# Mutating a minibinder against a NIPSNAP domain protein

The target was a NIPSNAP domain-containing protein from Alphaproteobacteria, and its partner was an 89-residue minibinder.

Target sequence: MIIDHRTYTVRHGHMKQYLEQFERVALPIQLRHLGKFIGSFVSDIGPQNQVVHIWAYDDITDRETRRANMAADPEWQAFLTLNAGSFVAQENKILKPTTFTKL

Starting binder: MKVNLKTEDEVLDYLEFLLDELLKNGENGKDFVFSQVDYLLNNYSEKFPDLQVFYEMMFDARDVFDYRGYKEGFKRASKVIKEYIKKFR

Predicted complex (target, then binder):
């Protein structure tokens, strides 16, 4: 099992619109294609204008396959077009859960 | 580096150039390539909104490069990205 920890920096003033569109449009599409949804979180204190999306997969190949299938979905491509300009930076980390993590 | 790109085709040509730079230079090219992907994301996403999928694919390819090394994972990811660029054109 691996964890895909995705941090996006959202353009200032765009977070409310991004979260609404993500929940309404993006998340249903991602639930069809991706692995296990762990959660999504926004910065409250610390670096501002950041959202973190966290997904679990069986391995890196499972993630590659599932994300490629999503990228080929016209509905996902339409969401990315709608969302263009919302992000100013992106940082991903691929993590392994600890032995005491219950998912 | 501040490239001045005027068309979607010029952005797609630049993305293919960045893929080839990473294939050619491996770890030595990584910082340049992904600083340029960040630059494209910040400066060209609104101008050419239909290209957003390619920036996401480039960042996902970085994760594969870091995880498996450039020879195995990135060659496969690069082929997928180039095929999508071909279909898009």
């Amino acid at each position: 099992m691996i964890i895909d920890h995705r941090t996006y920096t959202v353009r200032h003033g765009h977070m409310k619109q991004y979260l609404e569109q993500f929940e309404r449009v993006a998340l249903p599409i991602q639930l069809r294609h991706l692995g296990k949804f762990i959660g999504s979180f926004v910065s409250d204190i610390g670096p501002q204008n950041q959202v973190v999306h966290i997904w679990a997969y069986d391995d890196i190949t499972d993630r590659e396959t599932r994300r490629a299938n999503m990228a080929a979905d016209p509905e996902w491509q339409a969401f990315l077009t709608l969302n263009a300009g919302s992000f100013v930076a992106q940082e991903n980390k691929i993590l392994k859960p600890t032995t005491f993590t219950k998912l | 580096m501040k490239v001045n790109l005027k068309t979607e085709d010029e952005v797609l040509d630049y993305l293919e150039f960045l893929l080839d730079e990473l294939l050619k230079n491996g770890e030595n090219g990584k910082d340049f390539v992904f600083s340029q992907v960040d630059y494209l994301l910040n400066n060209y996403s609104e101008k050419f909104p239909d290209l957003q999928v390619f920036y996401e694919m480039m960042f996902d390819a970085r994760d594969v490069f870091d995880y498996r090394g450039y020879k195995e994972g990135f060659k496969r990811a690069s082929k997928v990205i180039k095929e999508y660029i071909k279909k898009f054109r």

The site spanned target helices, strands and loops. It included an arginine cluster (R6, R63, R67), the acidic E64, and nonpolar residues such as I60, L80 and F87. The binder met it mainly with helix 3, supported by helices 2 and 4.

Every structure and binding outcome here came from prediction, not measurement. Each design was made from the best so far, called the baseline, and all mutations were in the binder.

## 1. D50T and D63Y

D50 grazed target T81. D63 formed a salt bridge with target R63, hydrogen-bonded to N92 and touched I94, close to the like-charged D4. In silico, these mutations should lower affinity sharply. No reliable pose emerged, so neither could be singled out.

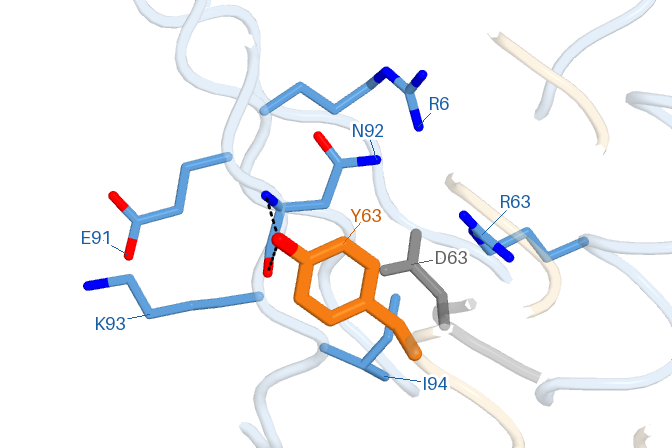
D63Y near target R63, N92 and I94, with the old side chain gray, the new one orange and target residues blue. Here and below, any dashes link polar atoms that lie close in one sampled model; the text counts only contacts that most of the models share.

## 2. Q52I and R76H

Q52 lay against target L80 and A84, while R76 paired with target E64. What happened to predicted binding was that it fell steeply. The binder could not be placed with confidence. Histidine is shorter than arginine and mostly neutral, so a lost salt bridge may have contributed.

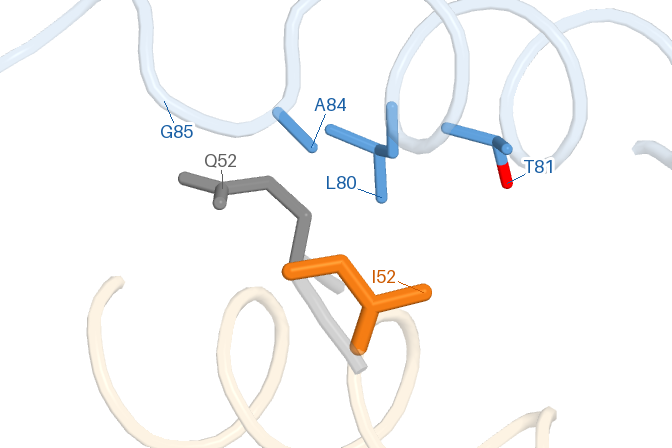
Q52I beside target L80, T81, A84 and G85.

## 3. E46D and D63A

E46 rested on target G85, and D63 engaged target R63, N92 and I94. This variant was expected to bind far less tightly than the baseline. Both side chains became shorter, but without a dependable pose the cause remained open.

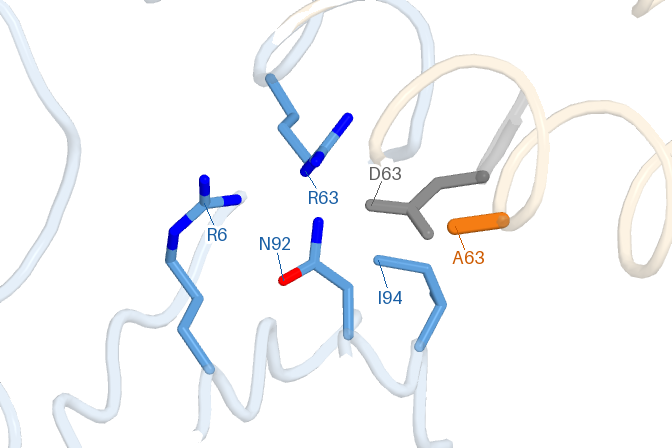
D63A near target R6, R63, N92 and I94.

## 4. V53L and E56D

Both residues touched target L80, and E56 also bridged to target R6 and R67 and hydrogen-bonded to Y8. In silico, the pair should not appreciably alter affinity, and the baseline stayed. L53 still met L80, while D56 kept only the salt bridges, suggesting that the Y8 bond was dispensable.

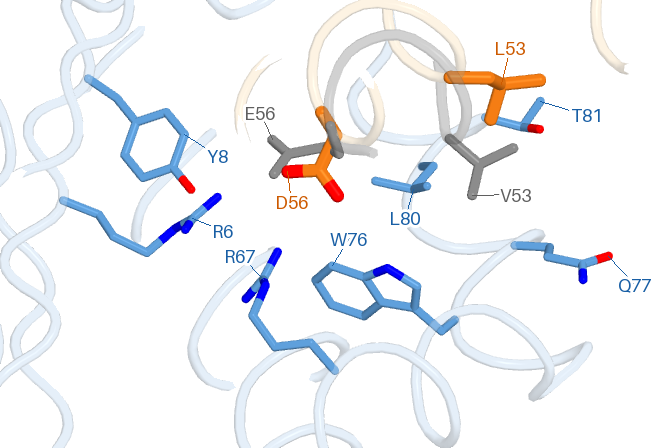
V53L and E56D with target R6, Y8, R67 and L80.

## 5. N42I and Q52E

N42 only brushed target R11 and V88; Q52 sat against target L80 and A84. Predicted binding went up, and both mutations entered the baseline.

I42 packed against V88 and made a backbone hydrogen bond to R11. E52 kept the glutamine's partners, while binder E46 left target G85. A branched, nonpolar isoleucine plausibly suited the valine better than asparagine had, although its effect was not isolated.

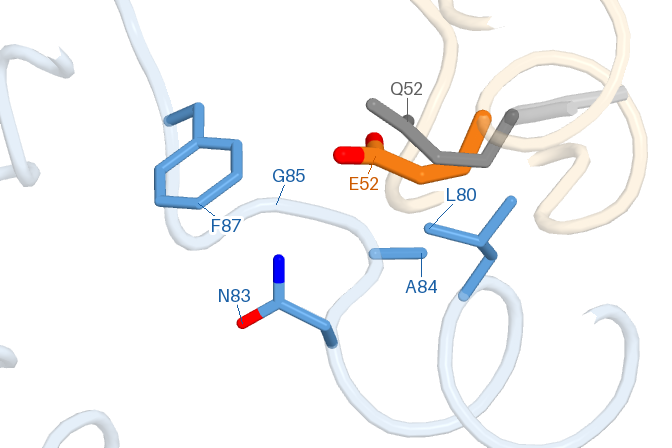
Q52E beside target L80, N83 and A84.

## 6. F59H and Y67K

F59 lay across target R6, Q90, E91 and N92. Y67 contacted target I60 and E64, hydrogen-bonding to the latter. The variant was predicted to bind much less tightly than the baseline. No trustworthy pose resulted; losing the tyrosine's broad packing surface was one possible cause.

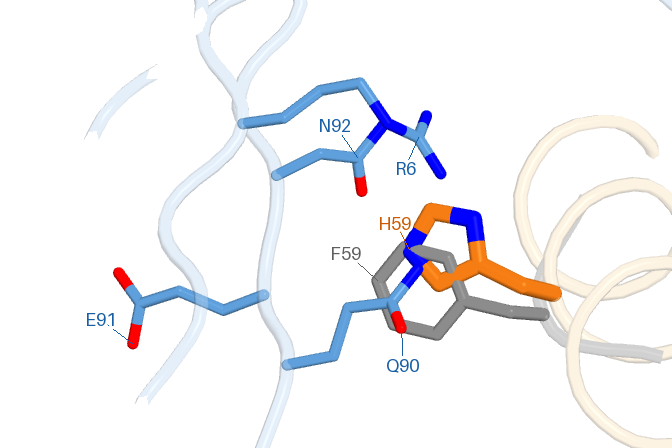
F59H, laid onto the baseline's pose, near target R6, Q90, E91 and N92.

## 7. F59Q and D60E

F59 covered the target strand around Q90, and D60 formed salt bridges with target R6 and R67. In silico, these mutations should greatly reduce affinity. The binder's placement became uncertain. Glutamate preserves charge but adds length, which may have fitted the arginines poorly, though F59Q clouded that reading.

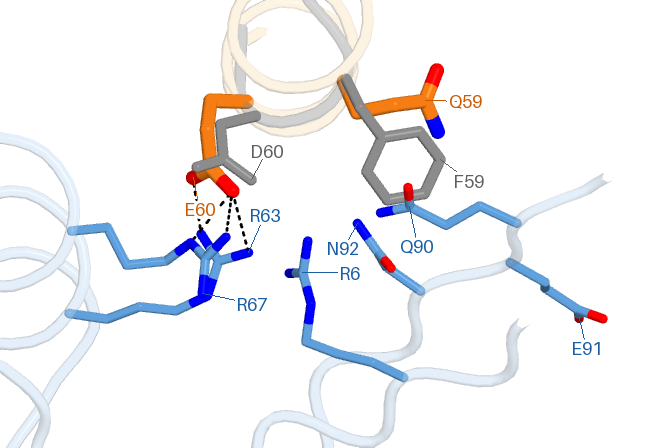
D60E and F59Q with target R6, R63, R67 and Q90.

## 8. L41F and R62K

L41 leaned on target F87, whereas R62 had no lasting target contact. Predicted binding stayed put, as did the baseline. F41 still met F87, K62 remained unengaged, and binder I42 lost its backbone bond to target R11. The larger ring apparently offered little beyond leucine.

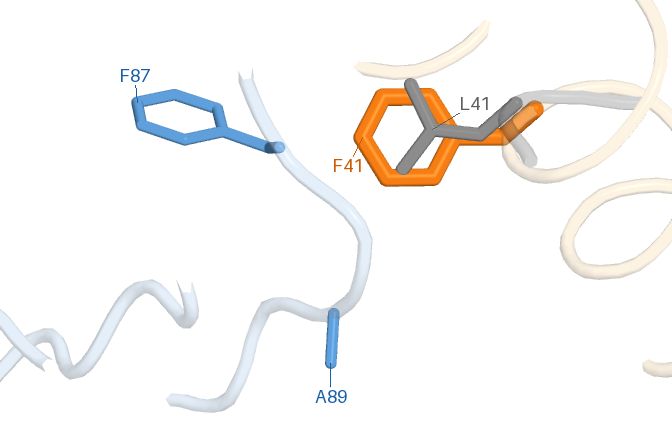
L41F beside target F87 and A89.

## 9. S45D and F59Q

S45 hydrogen-bonded to the backbone of target G85, and F59 spanned target R6 and Q90 through N92. This variant was expected to bind far more weakly than the baseline.

D45 retained a bond to G85, but Q59 touched only Q90. Binder L41, E46 and E52 gained contacts with target V88, G85 and N83, respectively, while E56 lost its bond to target Q90 and R76 its bridge to target E64. These scattered changes suggested an unfavorable shift of the interface, which either mutation could have caused.

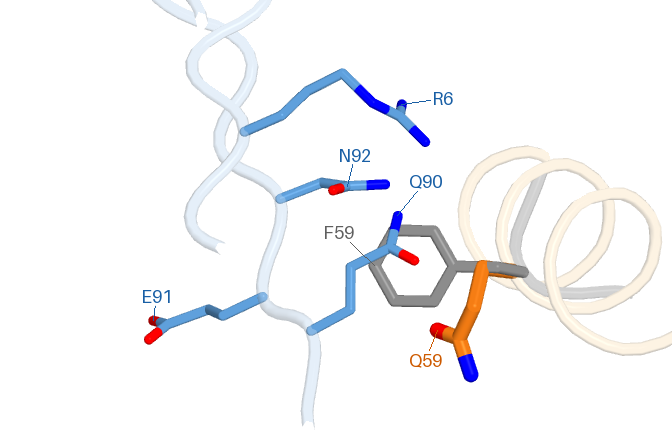
F59Q near target R6, Q90, E91 and N92.

## 10. Y55S and Y67I

Y55 rested against target Q90, and Y67 against target I60 and E64. In silico, replacing both should lower affinity severely. There was no reliable pose to inspect, but the smaller residues probably gave up packing, and isoleucine could not reproduce the tyrosine's hydrogen bond to E64.

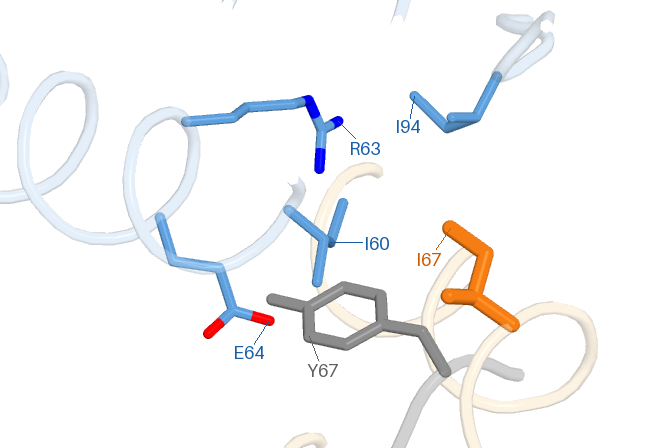
Y67I with target I60, R63, E64 and I94.

## 11. S45T and M57Q

S45 bonded to the target backbone at G85; M57 had no consistent target partner. What happened to predicted binding was that it rose substantially, and both mutations were carried forward.

T45 preserved the hydrogen bond, Q57 skimmed target A71, and binder L41 extended its packing to target V88 and A89. Threonine keeps serine's hydroxyl and adds a methyl group, which may have settled helix 2 against the target. A contribution from Q57 remained possible.

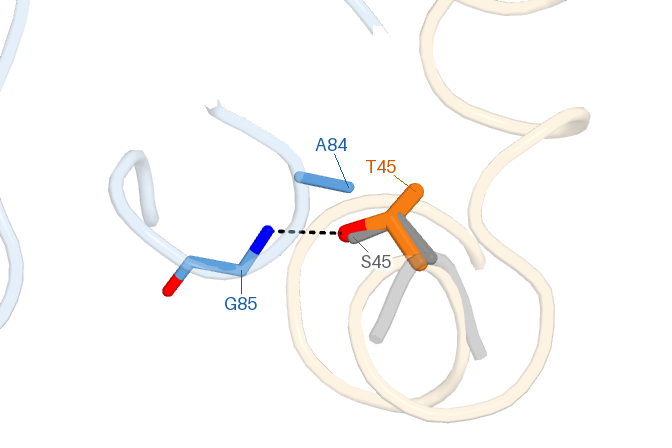
S45T beside target A84 and G85.

## 12. D50F

D50 made only glancing contact with target T81. The D50F variant was predicted to bind less tightly than the baseline. F50 found no steady partner, so the mutation probably exposed a hydrophobic ring without any packing in return.

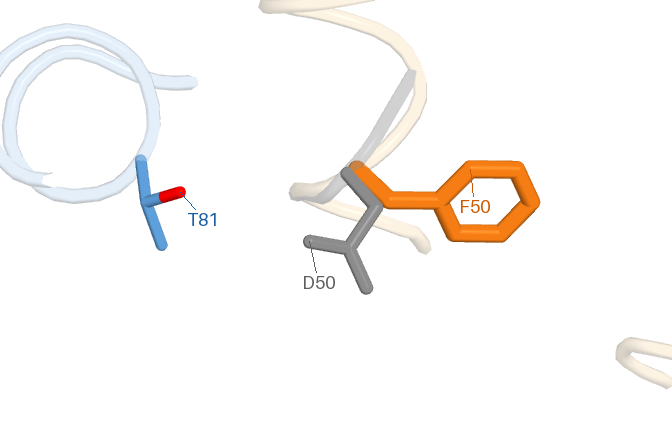
D50F near target T81.

## 13. F59S

F59 packed along target Q90, E91 and N92. In silico, F59S should leave affinity about the same, and it was not kept. S59 hydrogen-bonded to Q90, while binder D60 lost its bridge to target R6. The new bond may have offset the losses. The ring thus seemed dispensable here, cautioning against blaming position 59 alone for designs 6, 7 and 9.

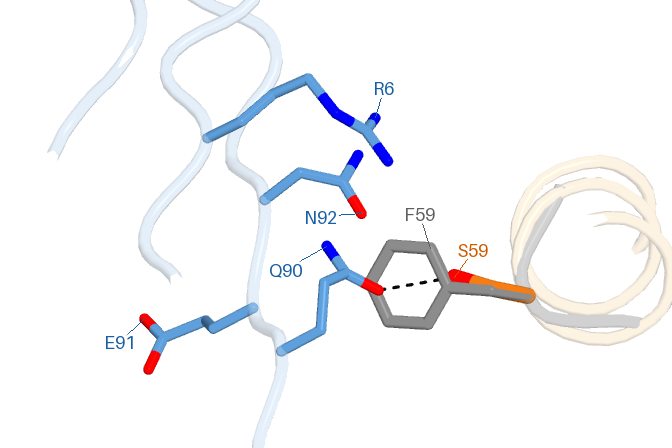
F59S with target R6, Q90, E91 and N92.

## 14. E52D and R76M

E52 contacted target L80 and A84, and R76 formed a salt bridge with target E64. Predicted binding went down sharply. D52 kept the same partners, but M76 disengaged and binder R68 lost its hydrogen bond to target T61. As in design 2, removing the positive charge opposite E64 was a plausible cause, though never tested alone.

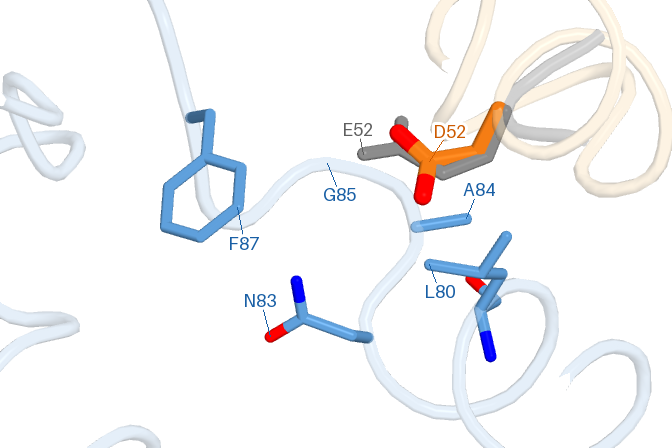
E52D beside target L80, N83 and A84.

## 15. E56T and D63L

E56 bridged to target R6 and R67, touched L80 and hydrogen-bonded to Q90. D63 engaged target R63 and N92. The variant was expected to bind about as well as the baseline, which was retained.

T56 kept only L80, and L63 packed against target I94. Binder D60 traded target R6 for R63, and V53 left target Q77. New nonpolar packing and the rearranged salt bridge may have compensated for the missing acids.

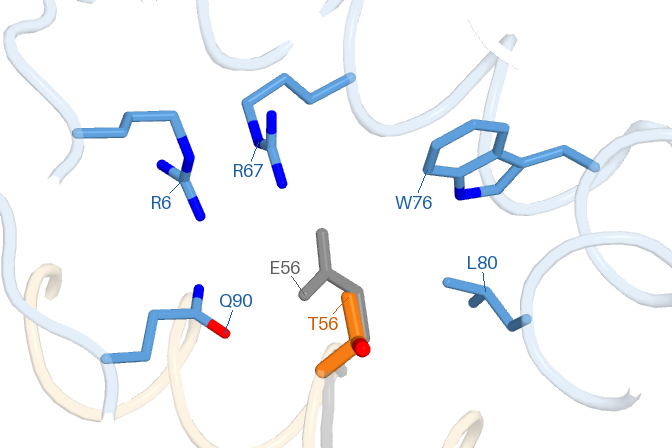
E56T near target R6, R67, L80 and Q90.

## 16. T45S and K87Y

T45 hydrogen-bonded to target G85, while binder K87 grazed target Q77. In silico, the pair should weaken affinity greatly. S45 merely brushed A84 and G85, Y87 made no stable contact, and binder L41 lost target V88 and A89. This mirrored design 11 and strengthened the case for threonine, although a second mutation was again present.

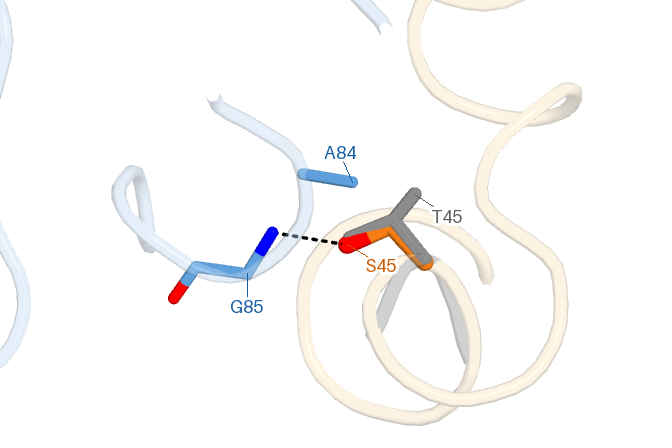
T45S beside target A84 and G85.

## 17. P49A and E56K

P49 sat on target T81, and E56 contacted target R6, R67, L80 and Q90. Predicted binding dropped steeply, and no convincing pose remained. Lysine would likely have been repelled by the arginines, and replacing proline may also have altered the local backbone.

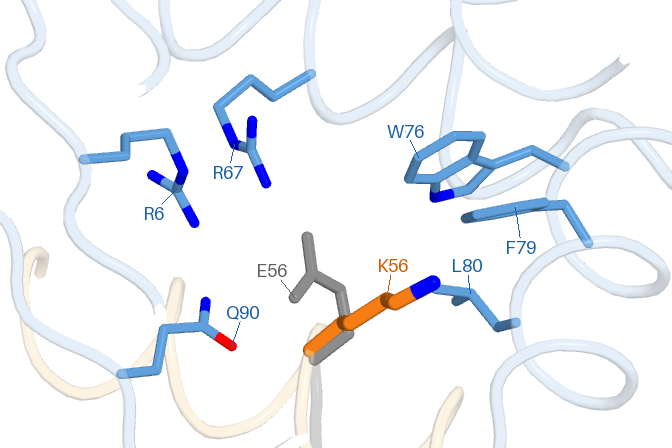
E56K, laid onto the baseline's pose, near target R6, R67, L80 and Q90.

## 18. L41K

L41 nestled against target F87, V88 and A89. The L41K variant was predicted to bind far less tightly than the baseline. K41 kept only F87, binder I42 lost target R11 and V88, and T45 lost its bond to target G85. A charge on this nonpolar patch apparently loosened the neighboring stretch of helix 2.

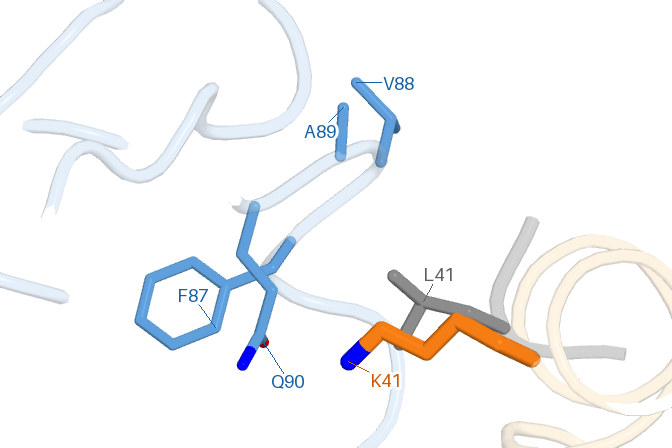
L41K with target F87, V88, A89 and Q90.

## 19. E56Q

E56 formed salt bridges with target R6 and R67, packed against L80 and hydrogen-bonded to Q90. In silico, E56Q should raise affinity, and it was kept.

Q56 preserved the L80 and Q90 contacts but gave up the salt bridges, so contacts alone did not explain the gain. Perhaps a neutral amide was cheaper to withdraw from water, with binder D60 already pairing with those arginines.

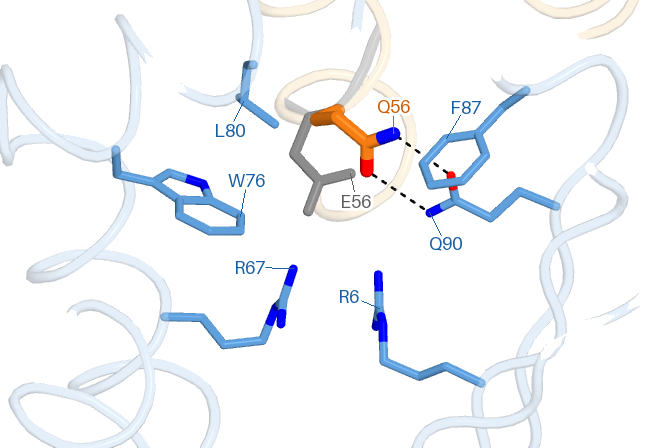
E56Q near target R6, R67, L80 and Q90.

## The final design

Design 19 was the best overall. It carried N42I, S45T, Q52E, E56Q and M57Q, had a confidently modelled interface, and was predicted to bind far better than the start.

Final binder: MKVNLKTEDEVLDYLEFLLDELLKNGENGKDFVFSQVDYLLINYTEKFPDLEVFYQQMFDARDVFDYRGYKEGFKRASKVIKEYIKKFR

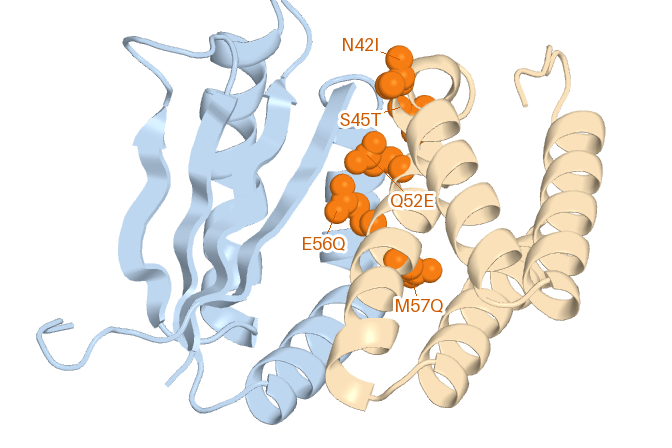
The final complex, with the target pale blue, the binder pale orange and side chains that differ from the start as orange spheres.

## What this target wants from a binder

On binder helix 2, the predictions favored nonpolar L41 and I42 against the target's F87 to A89 patch, with T45 bonding to the G85 backbone. On helix 3, they favored neutral Q56 between target L80 and Q90. The best designs also kept D60 opposite target R6 and R67, Y67 against I60 and E64, and helix 4's R76 paired with E64, though the mutational evidence for these came only from pairs. Positions 59 and 63 allowed some latitude: serine was tolerated at 59, and leucine at 63 alongside E56T.

The predictions most directly disfavored lysine at 41 and phenylalanine at 50. Paired mutations also suggested avoiding a positive charge at 56, a longer acid at 60, and the loss of T45, Y67 or R76.